Client: Which surface of the target, a NUDIX domain-containing protein, does this nanobody cover?

Target: MNSRTIVSAIIEKDNKLLFGRKSPNIGPYPNTWHLLGGGMKKNETFESAVRREVKEEANIDVEIIEKVGVDEDDEPNKHGQLTHYIFHVYKVRYISGEIKPGDDITELKWIDKDKINELDLCRPSKKLFSD

Starting nanobody: QVQLVESGGGLVQAGGSLRLSCAASGSMRFLLSRGWYRQAPGKQRELVAAIDRYGIINYADSVKGRFTLSRDNAKNTVYLQMNSLKPEDTAVYYCNVRKLLDYWGQGTQVTVSS

Computed backbone of the complex, before any changes:
Amino acid sequence: MNSRTIVSAIIEKDNKLLFGRKSPNIGPYPNTWHLLGGGMKKNETFESAVRREVKEEANIDVEIIEKVGVDEDDEPNKHGQLTHYIFHVYKVRYISGEIKPGDDITELKWIDKDKINELDLCRPSKKLFSD
Amino acid sequence: QVQLVESGGGLVQAGGSLRLSCAASGSMRFLLSRGWYRQAPGKQRELVAAIDRYGIINYADSVKGRFTLSRDNAKNTVYLQMNSLKPEDTAVYYCNVRKLLDYWGQGTQVTVSS
């Protein structure tokens, strides 16, 4: 079984976190909200990948606060093949820029930290925020 | 979901000691740090002492040498031993657990009088 390493960004601005949503027909979790992030490029550090993915998807600059940890899950890829996903999760702080959906993202939203339980999160993000 | 239960506050004379306890329940997965903050009337909430996931303890300058943070992993509890208390230590003390989200206790009053 192949492994795929991705980064996920918990993006903070004041008491809010930034989430994105993709078009309904993209990926396995239509119409749900997710953390921004994505795959690594060759010879890229995790921190570089975090900053790049956030810039690509939301058009903002962030600084790394800390690495939160690593989560792992086995999920079907887009071809139905079971893939071992390794999520390197980072907490980052908003620095500058006006949010603008990019790449496959169609909507971005700043969500109060105390209202995240009300958000319809995709399964991987829901798992990260639950016990 | 993390629930925090604080205890050990109260009224004490200057120079005295108190020990605060904070028992946590719930998942400690992705724990980043845990410890104590305080807020005096008319002031901002400030860090008192926290231990990170690597075991590094950070103290506010105003309490170094007087306060000691410790933990009991079996009881999922952190303690703040407060010695040589001063009137300026009077505040509401809040237990804090930092994960993907931050969790706070309800606060316990510490009052230091002469």
């Amino acid at each position: 079984m192949n492994s795929r390493t991705i980064v996920s960004a918990i993006i903070e601005k004041d008491n809010k976190l930034l989430f994105g949503r993709k078009s309904p027909n993209i990926g396995p979790y239509p119409n749900t909200w997710h953390l921004l992030g994505g795959g690594m490029k060759k010879n890229e550090t995790f921190e570089s990948a975090v900053r790049r993915e956030v810039k690509e998807e939301a058009n903002i600059d962030v600084e790394i606060i800390e690495k939160v940890g690593v989560d792992e899950d086995d999920e079907p890829n887009k071809h139905g093949q079971l893939t071992h996903y390794i999520f390197h999760v980072y907490k980052v702080r908003y620095i500058s820029g006006e949010i603008k959906p990019g790449d496959d993202i169609t909507e971005l939203k700043w969500i109060d930290k105390d209202k995240i339980n009300e958000l319809d999160l995709c399964r991987p993000s829901k798992k990260l925020f639950s016990d | 979901q993390v629930q925090l239960v604080e205890s050990g506050g109260g009224l004490v004379q200057a120079g005295g000691s108190l020990r605060l306890s904070c028992a946590a329940s719930g998942s400690m997965r992705f724990l980043l740090s845990r410890g104590w903050y305080r807020q005096a009337p008319g002031k901002q909430r400030e860090l008192v002492a926290a231990i990170d996931r690597y075991g590094i303890i950070n103290y506010a300058d105003s309490v170094k040498g007087r306060f000691t943070l410790s933990r009991d992993n079996a009881k999922n509890t952190v303690y703040l031993q407060m010695n040589s208390l001063k009137p300026e230590d009077t505040a509401v003390y809040y237990c804090n657990v930092r994960k993907l989200l931050d969790y706070w206790g309800q606060g316990t009053q510490v009052t230091v009088s002469s």

Consultant: It covers a patch of strands and the adjoining C-terminal helix, with hydrophobic side chains flanked by charged ones. All structures and binding effects here come from prediction, not measurement. Numbering is sequential along each chain, rather than by an antibody scheme.

Client: The starting nanobody is the current lead. Is binding predicted to be stronger or weaker with R29H/L32N/L100P?

Consultant: Much weaker, with no reliable pose. In the lead's CDR1, Arg29 forms a salt bridge with target Asp71, and Leu32 rests on target Glu66 and Val68. In CDR3, Leu100 meets target Ile10, Val68, Leu128 and Phe129. Lost charge, added polarity or proline's rigid backbone could each be responsible.

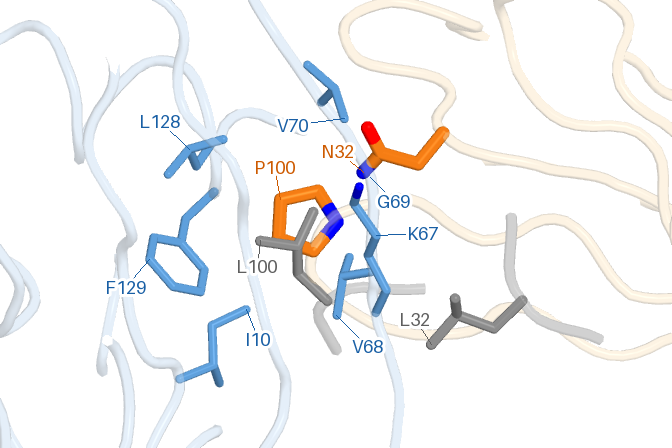
L100P and L32N near target Ile10, Val68 and Phe129, with old side chains gray, new ones orange and target residues blue. Throughout, dashed lines are the polar contacts of just the one model drawn; the description keeps to bonds found in a majority of the models.

Client: Could M28L/N58K/L100V weaken the interaction?

Consultant: Unlikely; it should strengthen it greatly, and this becomes the current lead. Binder positions 28 and 58 make no steady contact before or after. Val100 gives up target Val68 but keeps Ile10, Leu128 and Phe129. A compact side chain may sit better there, though the three substitutions share the credit.

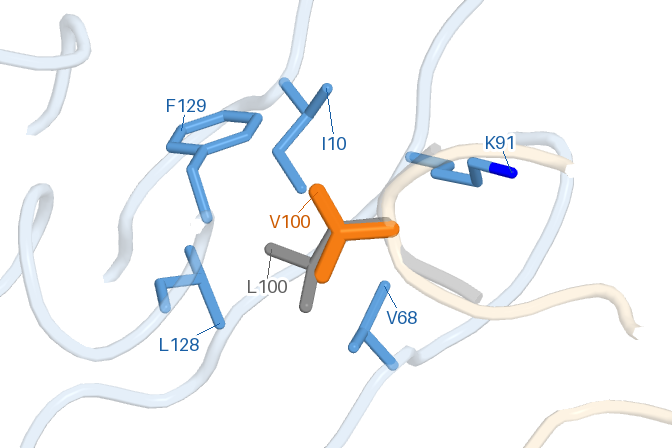
L100V beside target Ile10, Val68, Leu128 and Phe129.

Client: Is L32M predicted to bind better, worse or the same as the current lead?

Consultant: Worse. Met32 keeps target Glu66 and Val68 and also reaches Lys91. The extra contact brings no benefit, perhaps because a flexible chain costs more to hold still.

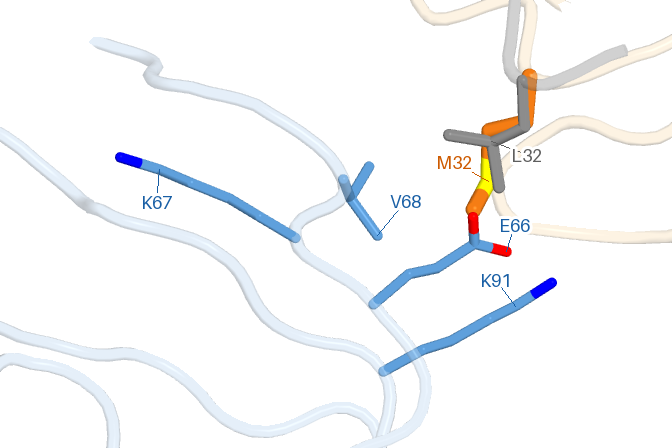
L32M beside target Glu66, Val68 and Lys91.

Client: Is L32I/V100T expected to keep, gain or lose binding?

Consultant: It likely loses binding. Both residues keep their neighbors, and Thr100 adds a hydrogen bond to the backbone of target Leu128. However, the binder's Phe30 loses contact with target Gly69 and Val70, which may outweigh that bond.

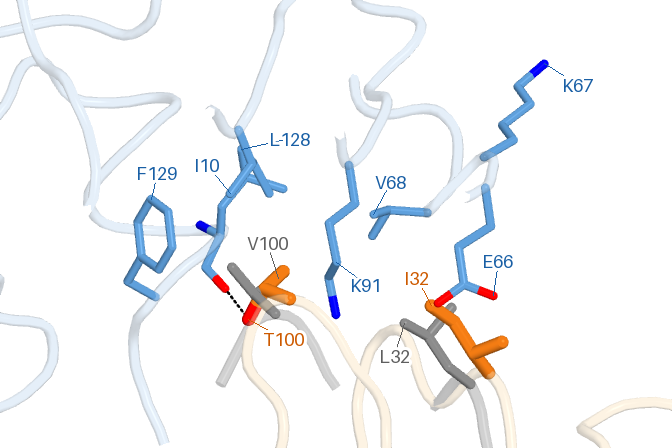
V100T and L32I near target Glu66, Val68 and Leu128.

Client: Is the modelled effect of F30S on affinity positive, negative or null?

Consultant: Strongly negative, and the pose becomes uncertain. The Phe30 ring in CDR1 lies across target Val68, Gly69, Val70, Asp71 and Leu128. Small, polar serine presumably leaves that surface uncovered.

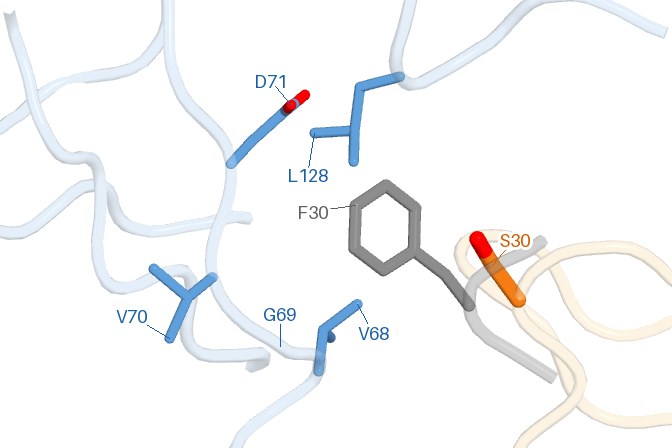
F30S beside target Val68, Val70, Asp71 and Leu128.

Client: Stronger or weaker for L32W/L101F?

Consultant: Predicted to be far weaker, without a dependable pose. In the lead, Leu32 touches target Glu66 and Val68, while CDR3's Leu101 touches target Lys113 and Phe129. Either aromatic ring may be too bulky.

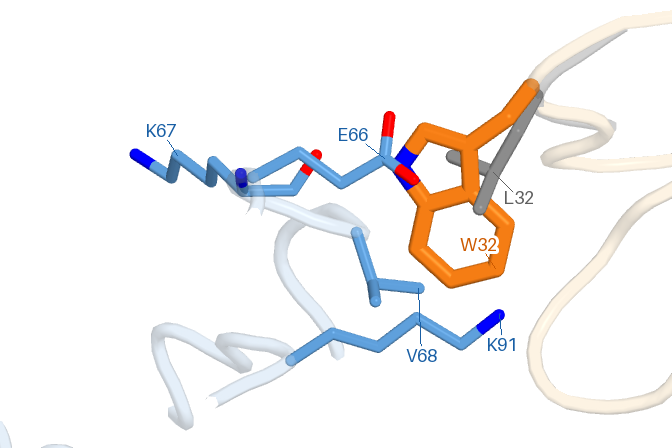
L32W, laid onto the earlier design's pose, near target Glu66, Val68 and Lys91.

Client: Could R53G weaken the interaction?

Consultant: Yes, it likely does. Arg53 in CDR2 hydrogen-bonds to the backbone of target Lys67 and Val68. Glycine has no side chain to reach that strand and makes no steady contact, which plausibly explains the loss.

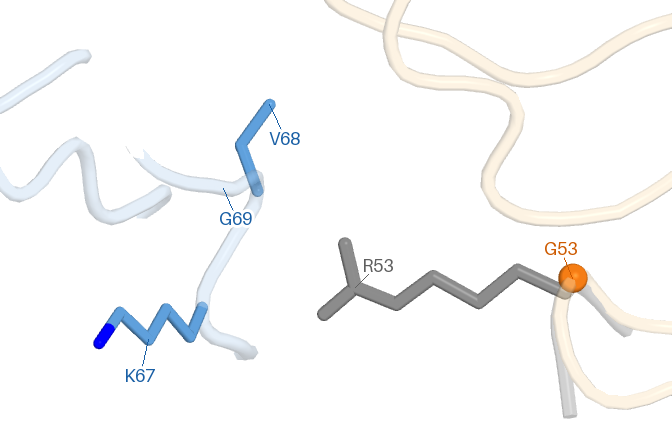
R53G near target Lys67, Val68 and Gly69.

Client: Is S27G/F30N better, worse or the same?

Consultant: Far worse in the prediction, with no convincing placement. The lead's Ser27 touches target Asp131, and glycine may loosen the loop. Asparagine, like serine earlier, puts a polar group where the Phe30 ring was, which could be enough by itself.

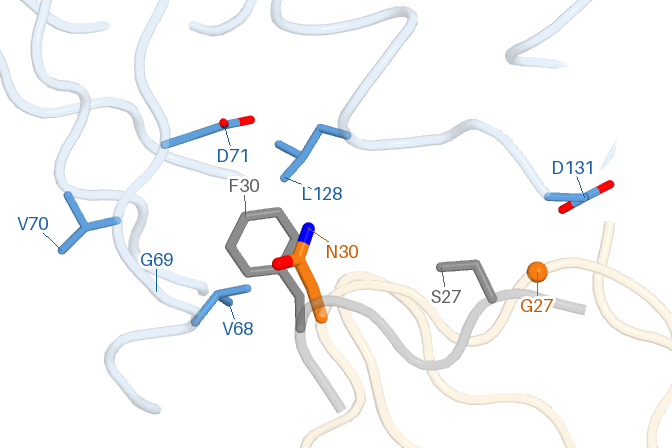
F30N and S27G near target Val68, Asp71 and Asp131.

Client: Should F30L/L32I keep, gain or lose binding?

Consultant: It is likely to gain, and becomes the current lead. Leu30 retains only target Asp71, while Ile32 keeps Glu66 and Val68. The binder's Arg29 now lies against target Lys127, and its Arg53 loses the bond to target Lys67. CDR1 may settle more comfortably, but the contacts don't clearly explain the gain.

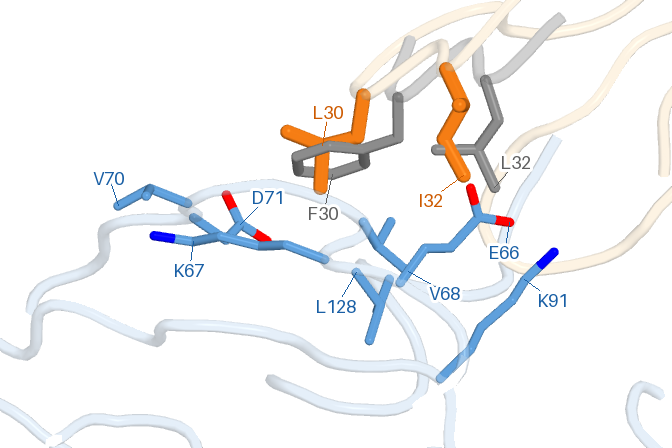
F30L and L32I near target Glu66, Val68 and Asp71.

Client: Is the effect of I32L/V100L positive, negative or null?

Consultant: Strongly negative by prediction, leaving no trustworthy pose. Both leucines were in the starting design, but alongside Phe30. With Leu30, the fit may depend on beta-branched Ile32 against target Val68, on Val100 against target Ile10, Leu128 and Phe129, or on both.

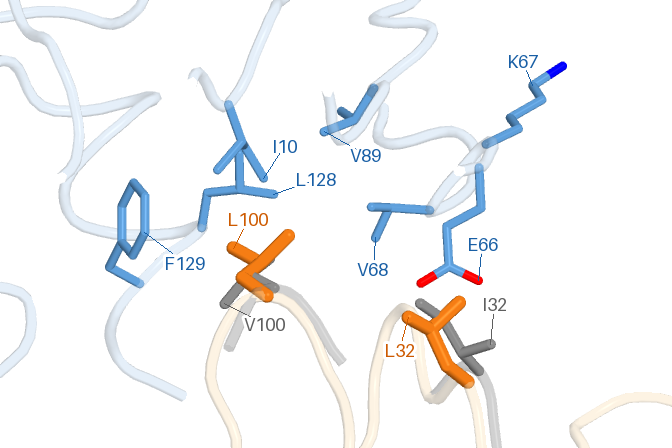
V100L and I32L near target Ile10, Val68 and Phe129.

Client: Does V100T alone give stronger or weaker predicted binding?

Consultant: Neither; about equal, so Val100 stays. Threonine has valine's shape, keeps its three target neighbors and hydrogen-bonds to the backbone of target Leu128. The binder's Leu30 also picks up target Gly69. The new bond may just repay the cost of burying a hydroxyl.

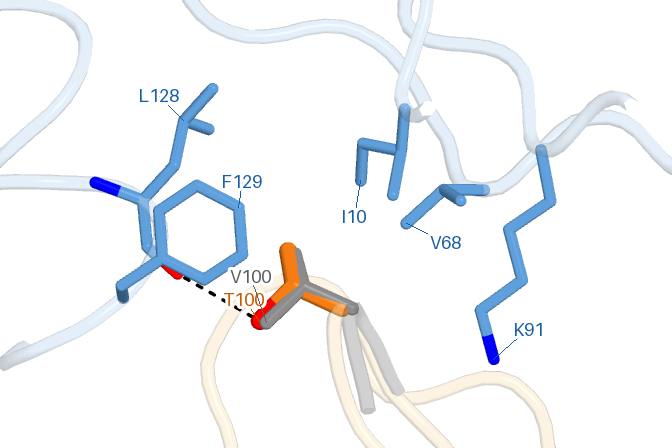
V100T beside target Ile10, Leu128 and Phe129.

Client: Could L30M/I32T/V100P weaken the interaction?

Consultant: Yes, it likely weakens it severely, and no firm pose emerges. Methionine adds flexibility by target Asp71, threonine adds polarity by target Val68, and proline constrains CDR3. Their effects can't be separated.

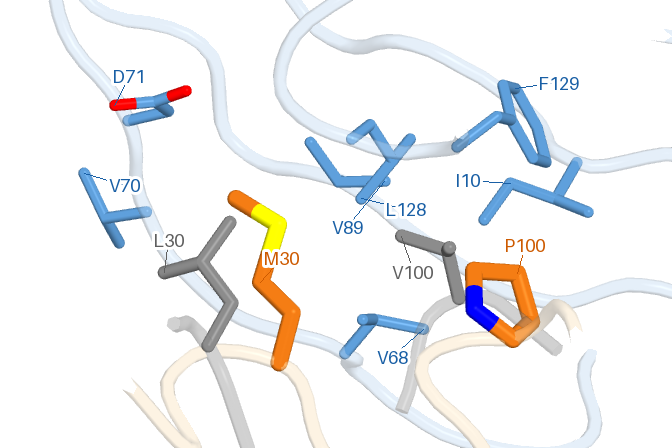
L30M and V100P near target Ile10, Asp71 and Phe129.

Client: Is L30F/R98L better, worse or the same?

Consultant: Predicted to be far worse. Phe30 regains its broad contact, and the binder's Arg53 again bonds to target Lys67. But Leu98 in CDR3 loses arginine's salt bridge to target Glu66 and only grazes Lys91. The binder's Arg29 and Ile32 also slip off target Lys127 and Val68, respectively.

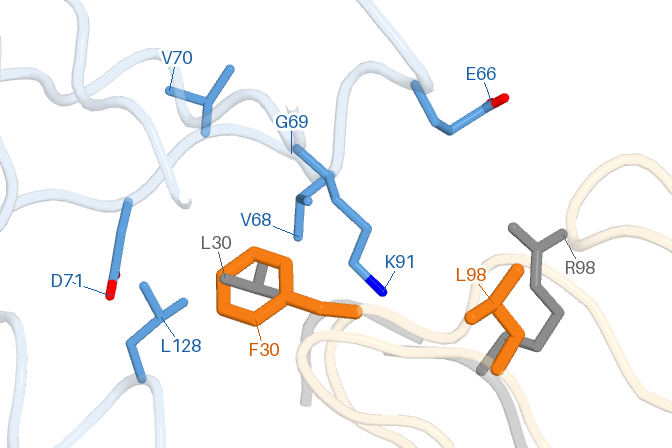
L30F and R98L near target Glu66, Asp71 and Lys91.

Client: Would L30F/R98K keep, gain or lose binding?

Consultant: It is expected to lose a great deal. Phe30 and Arg53 recover the same contacts, yet Lys98 finds no steady partner despite its charge. Target Glu66 may need arginine's reach and forked tip, although both rounds also restore Phe30, which could contribute.

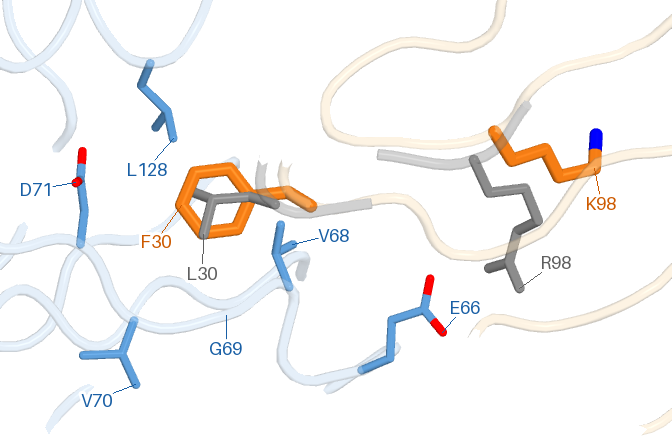
L30F and R98K near target Glu66, Val68 and Asp71.

Client: Is the computed effect of R29Q/L30I positive, negative or null?

Consultant: Strongly negative, with the binding pose in doubt. The lead's Arg29 pairs with target Asp71, lies along target Lys127 despite their like charges, and hydrogen-bonds to that lysine's backbone. Neutral glutamine cannot form the salt bridge, and Ile30 may also fit differently from leucine.

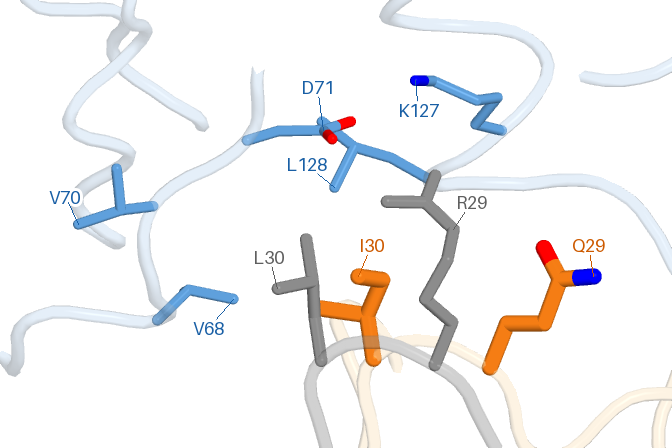
L30I and R29Q near target Asp71 and Lys127.

Client: Stronger or weaker for R29I/V100Y/D102N?

Consultant: Much weaker in the model, which cannot place it reliably. The substitutions remove the charges behind two salt bridges, binder Arg29 to target Asp71 and binder Asp102 to target Lys91. Tyrosine may also crowd the space valine fills.

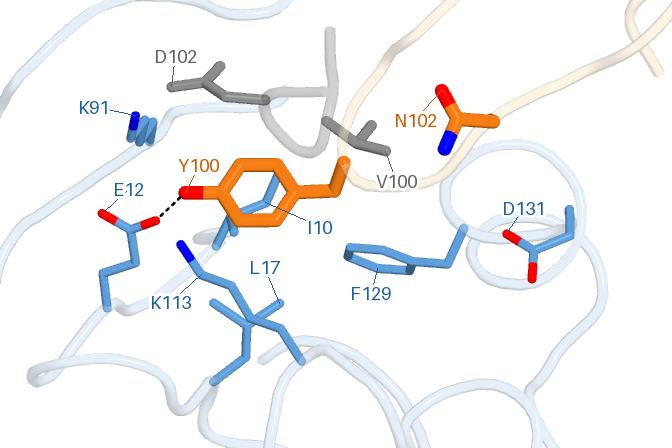
V100Y and D102N near target Ile10, Lys91 and Phe129.

Client: Could K99E/V100M weaken the interaction?

Consultant: Yes, it likely weakens it sharply, again without a credible pose. The lead's Lys99 bonds to target Lys91 through its own backbone, which glutamate could also do. The trouble may instead be the reversed charge near an acidic surface, or methionine's length at position 100.

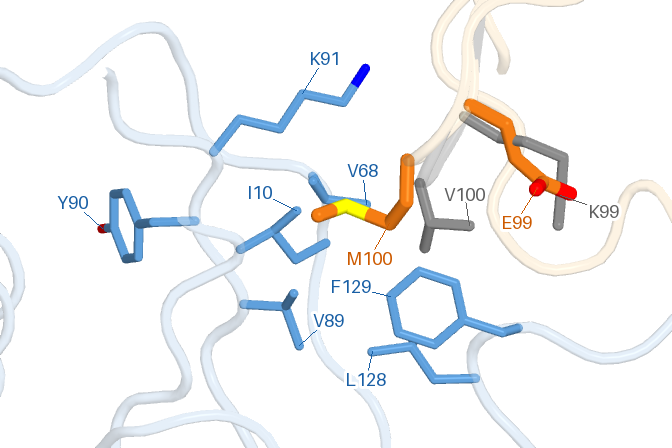
V100M and K99E, laid onto the earlier design's pose, near target Ile10, Lys91 and Phe129.

Client: Is S33D better, worse or the same?

Consultant: Better by prediction, and it becomes the current lead. Neither serine nor aspartate at this CDR1 position steadily touches the target, so contacts don't explain it. An effect on loop shape or overall charge is possible.

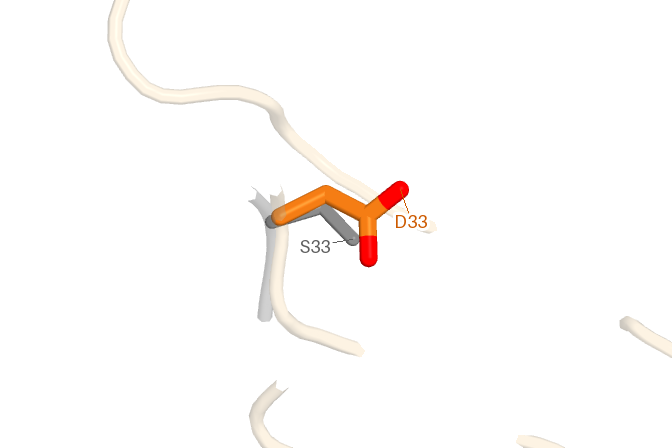
S33D, with no target residue close enough to be drawn.

Client: Which design is best overall?

Consultant: That one, carrying M28L/F30L/L32I/S33D/N58K/L100V. It is predicted to bind far better than the start, with a confidently modelled interface.

Final nanobody: QVQLVESGGGLVQAGGSLRLSCAASGSLRLLIDRGWYRQAPGKQRELVAAIDRYGIIKYADSVKGRFTLSRDNAKNTVYLQMNSLKPEDTAVYYCNVRKVLDYWGQGTQVTVSS

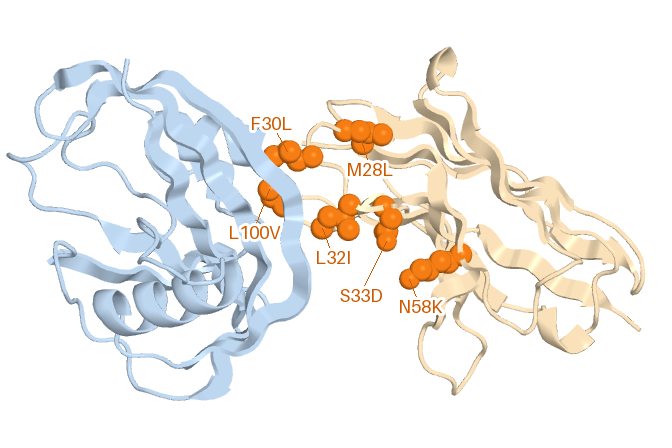
The final complex, with the target pale blue, the binder pale orange and side chains that differ from the start as orange spheres.

Client: What does this target want from a binder?

Consultant: The predictions favor modest hydrophobic side chains framed by salt bridges. Binder Val100 covers target Ile10, Leu128 and Phe129, with threonine tolerated in the Leu30/Ile32 design, and binder Leu101 covers target Lys113 and Phe129. In CDR1 they favor Leu30 by target Asp71 together with Ile32 on target Glu66 and Val68, plus Asp33 away from the contacts.

Around these, they favor keeping binder Arg29 for target Asp71 and Asp131, Arg98 for target Glu66, Asp102 for target Lys91, and Arg53 for the backbone of target Val68.

They argue against small polar residues at binder position 30, methionine at 32 and glycine at 53. Aromatics at 32, 100 or 101, proline at 100 and changes to the interface's charged residues also look unfavorable, though that evidence comes from combined substitutions.